User: How can a binder cover a patch where aromatic and aliphatic side chains lie among charged and hydroxyl-bearing ones? That is the problem this site on the Peptoniphilus peroxide-responsive repressor PerR poses for a nanobody.

Target: MKNFEDILRKNNMKITKGRLALLEELNKSQVPMNTEEIFETADKDAIPSFTSLYRMLNELSDKGIIRKNLYSNGLFYYEFAGSEHRHYIVCSKCGKVSPIKECPISDFEKIAEEETGFKVIGHIVELKGLCPECQKA

Starting nanobody: EVQLVESGGGLVQPGRSLTLSCAASGFDVSINLMGWYRQAPGKQRELVAAILRKLTDIADSVKGRFTISRDNAKNSIYLQMNSLRPEDTALYYCAADTRSFRFLSYWGQGTQVTVSS

Here is the predicted structure of the unmutated complex.
């Protein structure tokens, strides 16, 4: 179990009910979540408005506590930055999400840094396909 | 390029209604955070209403009187302002956070709403 209070202290952030509730929602999830999904499941007493949630997501992302990624559906998805970096494949028919354990992109990131002089701070890889069940339907 | 164009402001008597419009270009309003802010003379800019997909927030000071809505076909958002009061007098801004890697807030020029006898 992650110690959310220590994470906030290490990043010079005040410990609030809203921030603890947000981190708990992300900790419970097996997949990245968008703002709407977090707001629907979070404790409404701790996170009473979606604009306060949106602000907290930006703050935690700016501090590097969570990762923020834009997916092809045009929505931002959030997950802990310290968790194992995973890629996902989504069934285009039924919506089933499966994690992909290995990140194949690390060498490409090094090449990009050498070619451009940029410091690469992240990437997004989104795969779409058909799950084994939908392939036979 | 992102553009936000407000319209619908004006001078109205207390108790009347106005509808503000914000036409957006350069991004899709249906998937981005959009909002109405206002700034009265000598005061800080404050959030009035916000919309993100199905989620809406309305500031407590205008709850029950103001409503935010979106028309995806026209790529526009609206602020319906009912039962206007002199305290609602302000310059009203449309604002957006787009889906870029950097959160860049975009603002319109503002449209003046004046509520006076």

Model: In general, it must bury nonpolar surface without stranding polar groups. Every structure here is predicted, and every effect on binding is computed from those structures rather than measured. Numbering is sequential along each chain, with no antibody scheme. Each round compares one swap in the binder with the reference, the best design so far.

User: Is Asp97Val, in CDR3, harmful or helpful?

Model: Very harmful, the prediction suggests. Asp97 lies against the target's Tyr54 and hydrogen-bonds to it. Valine's side chain cannot make that bond, which may be why no reliable complex emerges.

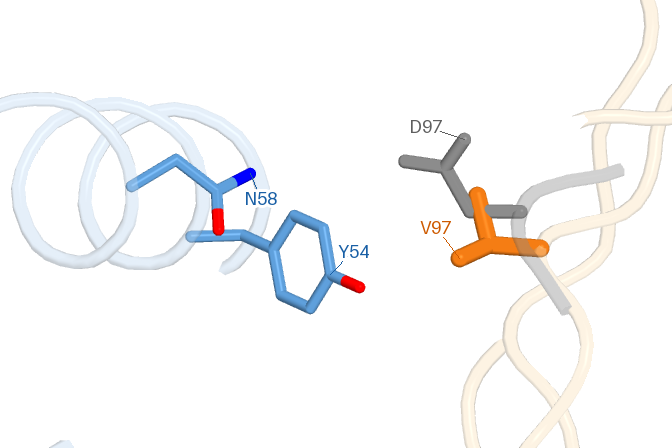
Asp97Val near Tyr54 and Asn58, with the old side chain gray, the new one orange and target residues blue. Throughout, dashed lines are the polar contacts of just the one model drawn; the text goes by what most predictions agree on, which may be fewer bonds.

User: Rate Asp97Tyr as positive, negative, or null for affinity.

Model: Strongly negative, as modelled. The binder can no longer be placed with confidence. Tyrosine can hydrogen-bond, but its hydroxyl probably sits too far out to stand in for the carboxylate at target Tyr54.

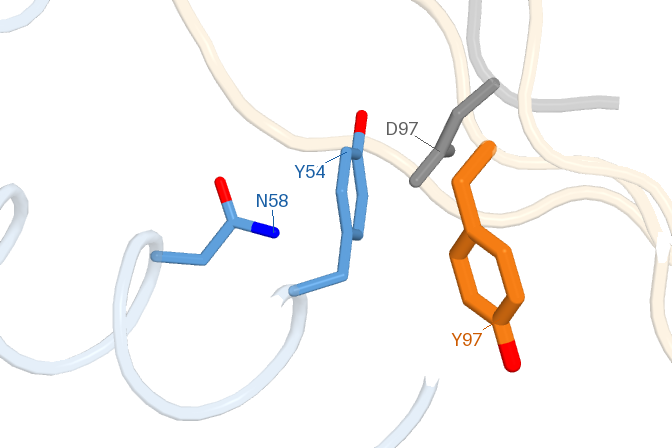
Asp97Tyr beside target Tyr54 and Asn58.

User: How would Arg53His, in CDR2, change the interaction with the target?

Model: It likely wouldn't change predicted binding, so arginine stays. Histidine still touches target Leu75, but the salt bridge to target Glu36 goes, as does the contact between binder Ile31 and target Gly74. The bridge therefore seems to contribute little.

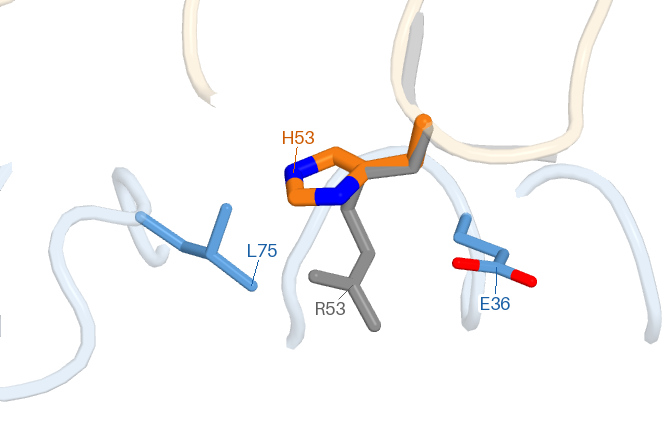
Arg53His with target Glu36 and Leu75.

User: Does Leu55Val, also in CDR2, hurt or help?

Model: It is predicted to hurt badly. Leu55 nestles against the target's Glu36, Phe39 and Phe50, whereas the variant has no dependable pose. Valine is shorter and may fail to span that surface.

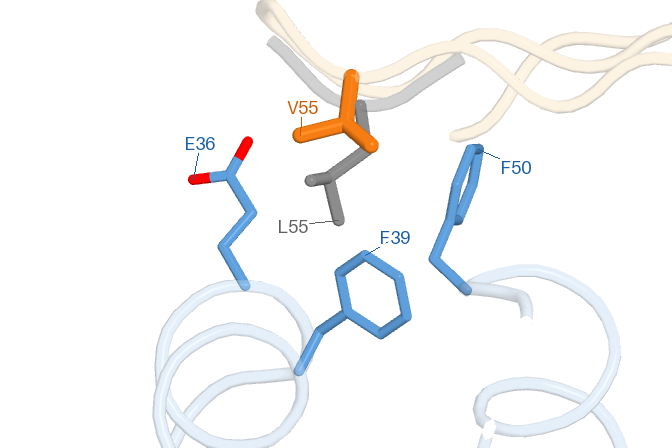
Leu55Val with target Glu36, Phe39 and Phe50.

User: Is Asp57Met, in CDR2, positive, negative, or null?

Model: Sharply negative for computed affinity. Asp57 rests on target Ser49, Phe50 and Thr51, hydrogen-bonding to the backbone of the last two and to the Thr51 side chain. Those two begin a helix, where exposed amides typically welcome a carboxylate. Methionine offers no equivalent, which could explain why it gives no convincing pose.

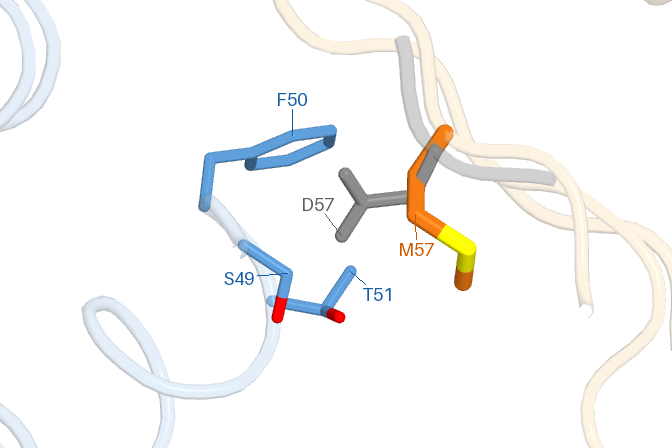
Asp57Met laid onto the earlier design's pose, by target Ser49, Phe50 and Thr51.

User: What would Asp97Thr do to the interaction?

Model: It would be expected to weaken it greatly. The binder's placement becomes uncertain. Threonine is small and polar, but its neutral hydroxyl apparently cannot replace the carboxylate at target Tyr54.

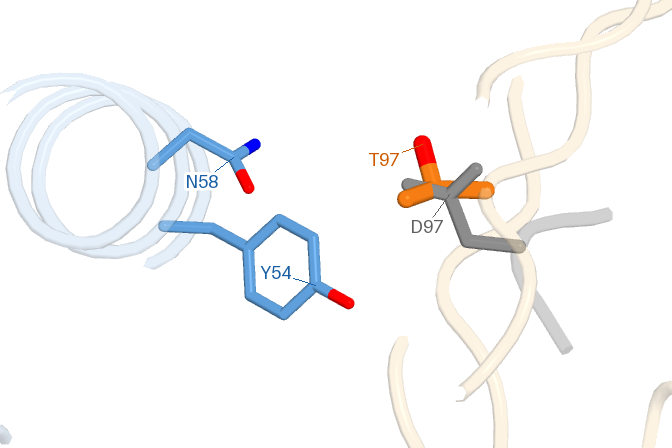
Asp97Thr near target Tyr54 and Asn58.

User: Is Ser100Gly, in CDR3, harmful or helpful?

Model: Helpful, by the prediction, and this becomes the reference. Serine only grazes target Phe76, while glycine makes a backbone hydrogen bond to target Lys68. Binder Lys54 also gains contact with target Glu36. Glycine's flexibility may let the loop turn its backbone toward Lys68.

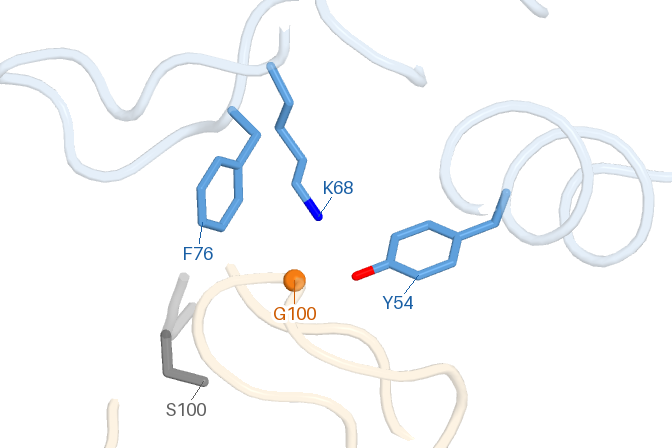
Ser100Gly, with the old binder laid onto the new pose, near target Tyr54, Lys68 and Phe76.

User: How does Arg99Tyr, next door, rate for affinity?

Model: Negative in the model, so Arg99 remains. Arginine leans on target Phe76, whereas tyrosine merely brushes that residue and target Lys68. A rigid ring may follow this surface less well than a long, flexible chain.

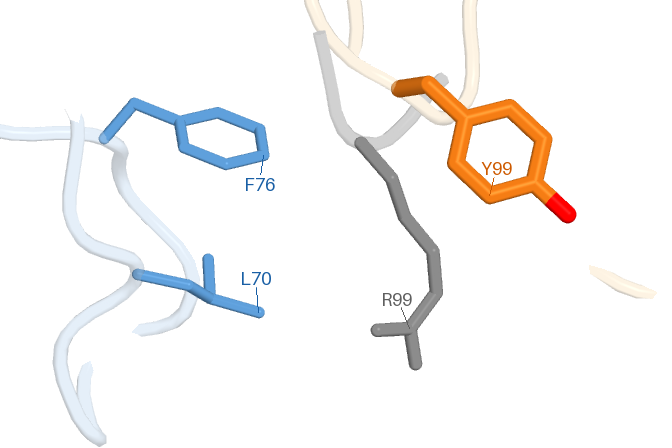
Arg99Tyr with target Leu70 and Phe76.

User: How would Arg53Leu change the interaction?

Model: It would strengthen it, according to the prediction, and Leu53 joins Gly100 in the reference. The salt bridge to target Glu36 gives way to packing against both Glu36 and Leu75, and binder Phe103 picks up target Thr51. Since histidine also loses the bridge without penalty, fit seems to matter more here than charge.

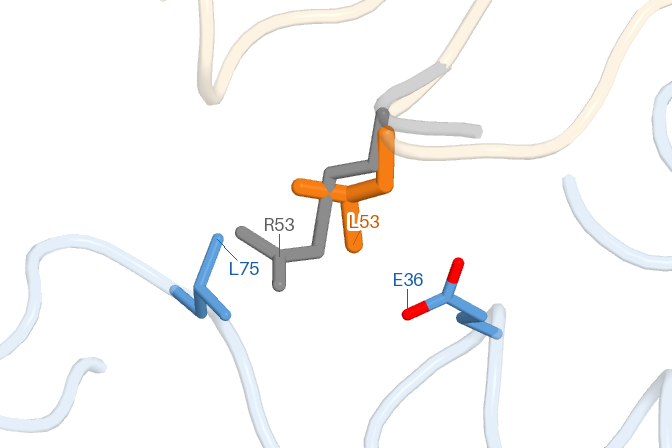
Arg53Leu beside target Glu36 and Leu75.

User: Is Thr56Ile, in CDR2, harmful or helpful?

Model: Neither, as far as the model shows, so threonine is kept. Both residues only skim target Phe50, so the added hydrophobic surface probably has little to bury against.

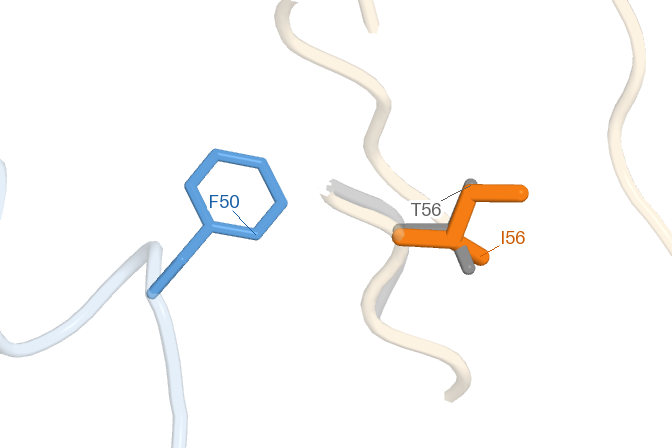
Thr56Ile near target Phe50.

User: Rate Asp57Tyr as positive, negative, or null.

Model: Heavily negative for predicted affinity. No trustworthy pose remains. The bulky ring presumably cannot reproduce aspartate's hydrogen bonds to target Phe50 and Thr51.

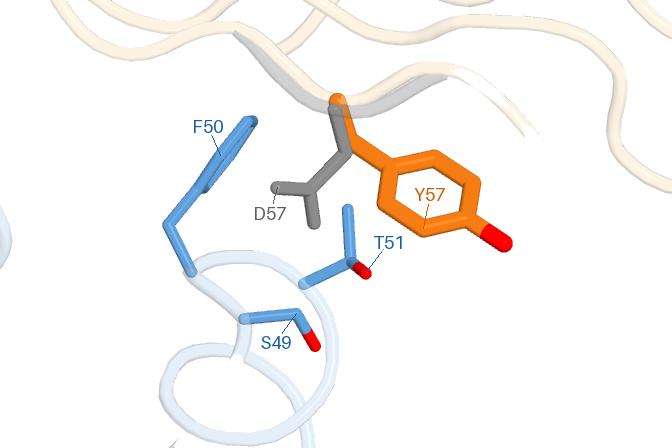
Asp57Tyr laid onto the earlier design's pose, with target Ser49, Phe50 and Thr51.

User: How would Asp57Glu affect the interaction?

Model: It would likely leave modelled binding about the same, and the reference keeps aspartate. Glutamate preserves the packing and the hydrogen bonds to target Phe50 and Thr51, and adds a bond to target Ser49 with no evident gain. This points to the carboxylate as the essential feature, with some latitude in length.

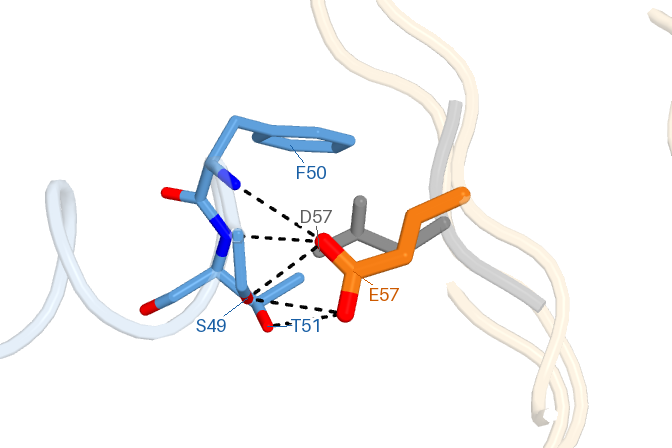
Asp57Glu with target Ser49, Phe50 and Thr51.

User: Does Leu55Phe hurt or help?

Model: It hurts severely in the prediction. Leucine's fit against target Glu36, Phe39 and Phe50 gives way to an uncertain pose. With both smaller valine and larger phenylalanine failing, the position appears to need a particular shape as well as hydrophobicity.

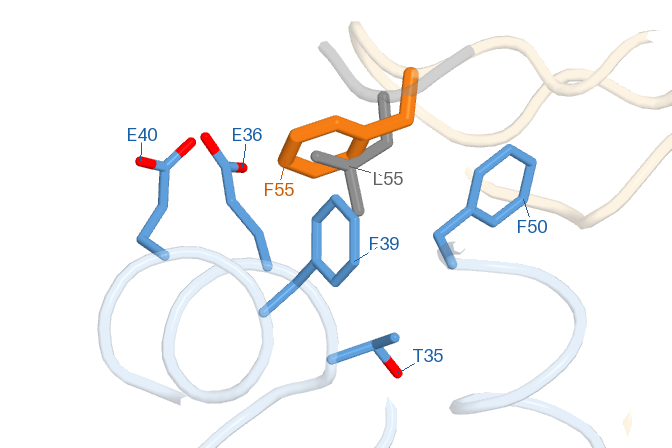
Leu55Phe among target Thr35, Glu36, Phe39, Glu40 and Phe50.

User: Is Asp97Ile positive, negative, or null for affinity?

Model: Very negative, as computed. Isoleucine has no side-chain group to bond with target Tyr54, and no credible complex results. Valine, tyrosine and threonine fare similarly, so the lost carboxylate is the likeliest shared cause.

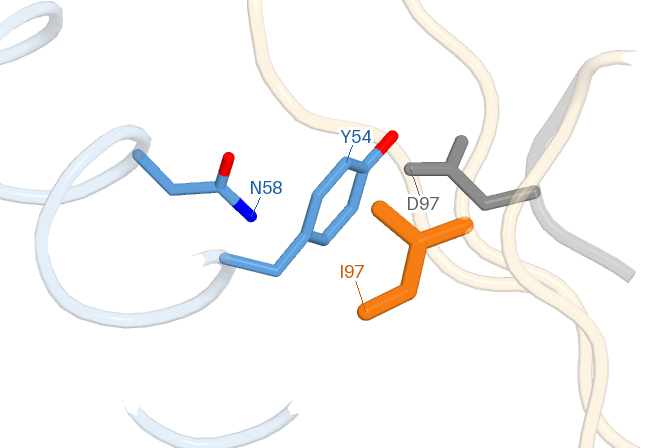
Asp97Ile near target Tyr54 and Asn58.

User: What would Asp57Leu do to the interaction?

Model: It is predicted to weaken it drastically. The model cannot settle on a placement. Leucine resembles aspartate in outline but cannot accept hydrogen bonds from target Phe50 and Thr51, so shape alone seems insufficient.

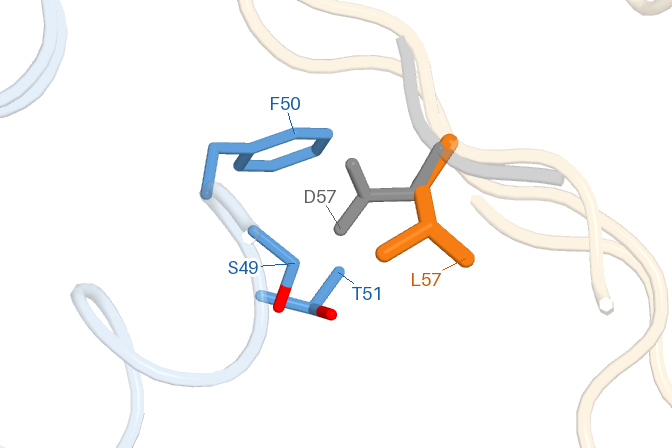
Asp57Leu laid onto the earlier design's pose, beside target Ser49, Phe50 and Thr51.

User: Is Thr98Pro, in CDR3, harmful or helpful?

Model: Helpful, the model suggests, and it enters the reference. Neither residue makes lasting contact with the target, so contacts don't explain the gain. Proline might steady the loop beside binder Asp97, but that is conjecture.

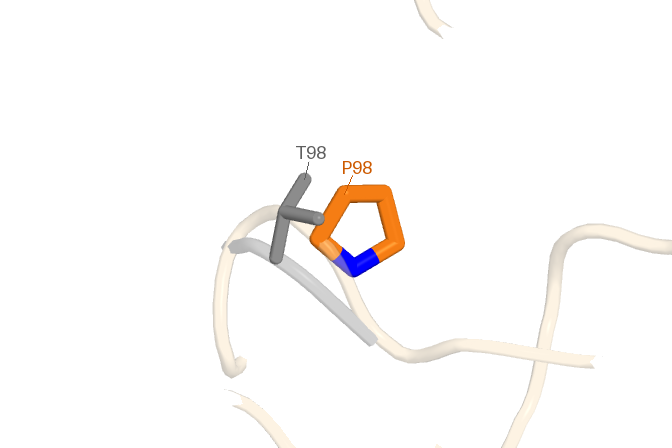
Thr98Pro, with no target residue close enough to be drawn.

User: Which design comes out best overall?

Model: The one carrying Arg53Leu, Thr98Pro and Ser100Gly. It is predicted to be far better than the start, with a confidently modelled interface.

Its sequence: EVQLVESGGGLVQPGRSLTLSCAASGFDVSINLMGWYRQAPGKQRELVAAILLKLTDIADSVKGRFTISRDNAKNSIYLQMNSLRPEDTALYYCAADPRGFRFLSYWGQGTQVTVSS

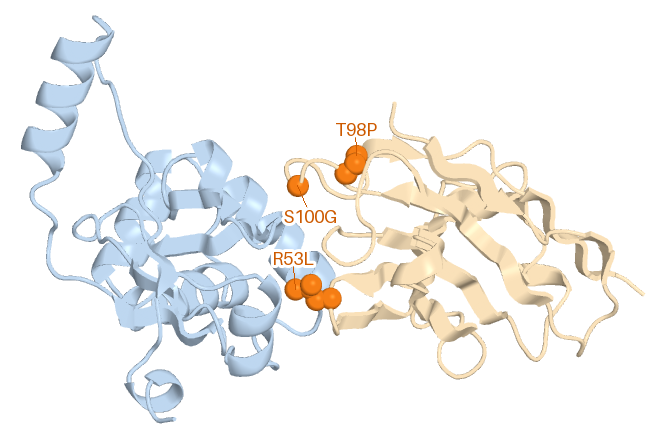
The whole final complex, with the target pale blue, the binder pale orange and side chains that differ from the start as orange spheres.

User: What does this target want from a binder?

Model: The predictions favor two carboxylate anchors: Asp97 for target Tyr54, and aspartate or glutamate at 57 for the helix start at target Phe50 and Thr51. They also favor Leu55 against target Phe39 and Phe50. Binder Leu33, Leu52, Phe101 and Phe103 add packing on the target's aromatic rings, though no round tests them.

Around that core, they favor leucine at 53 against target Glu36 and Leu75, proline at 98, arginine over tyrosine at 99, and glycine at 100, whose backbone bonds to target Lys68. They argue against trading either carboxylate for an uncharged side chain, and against making Leu55 smaller or bulkier.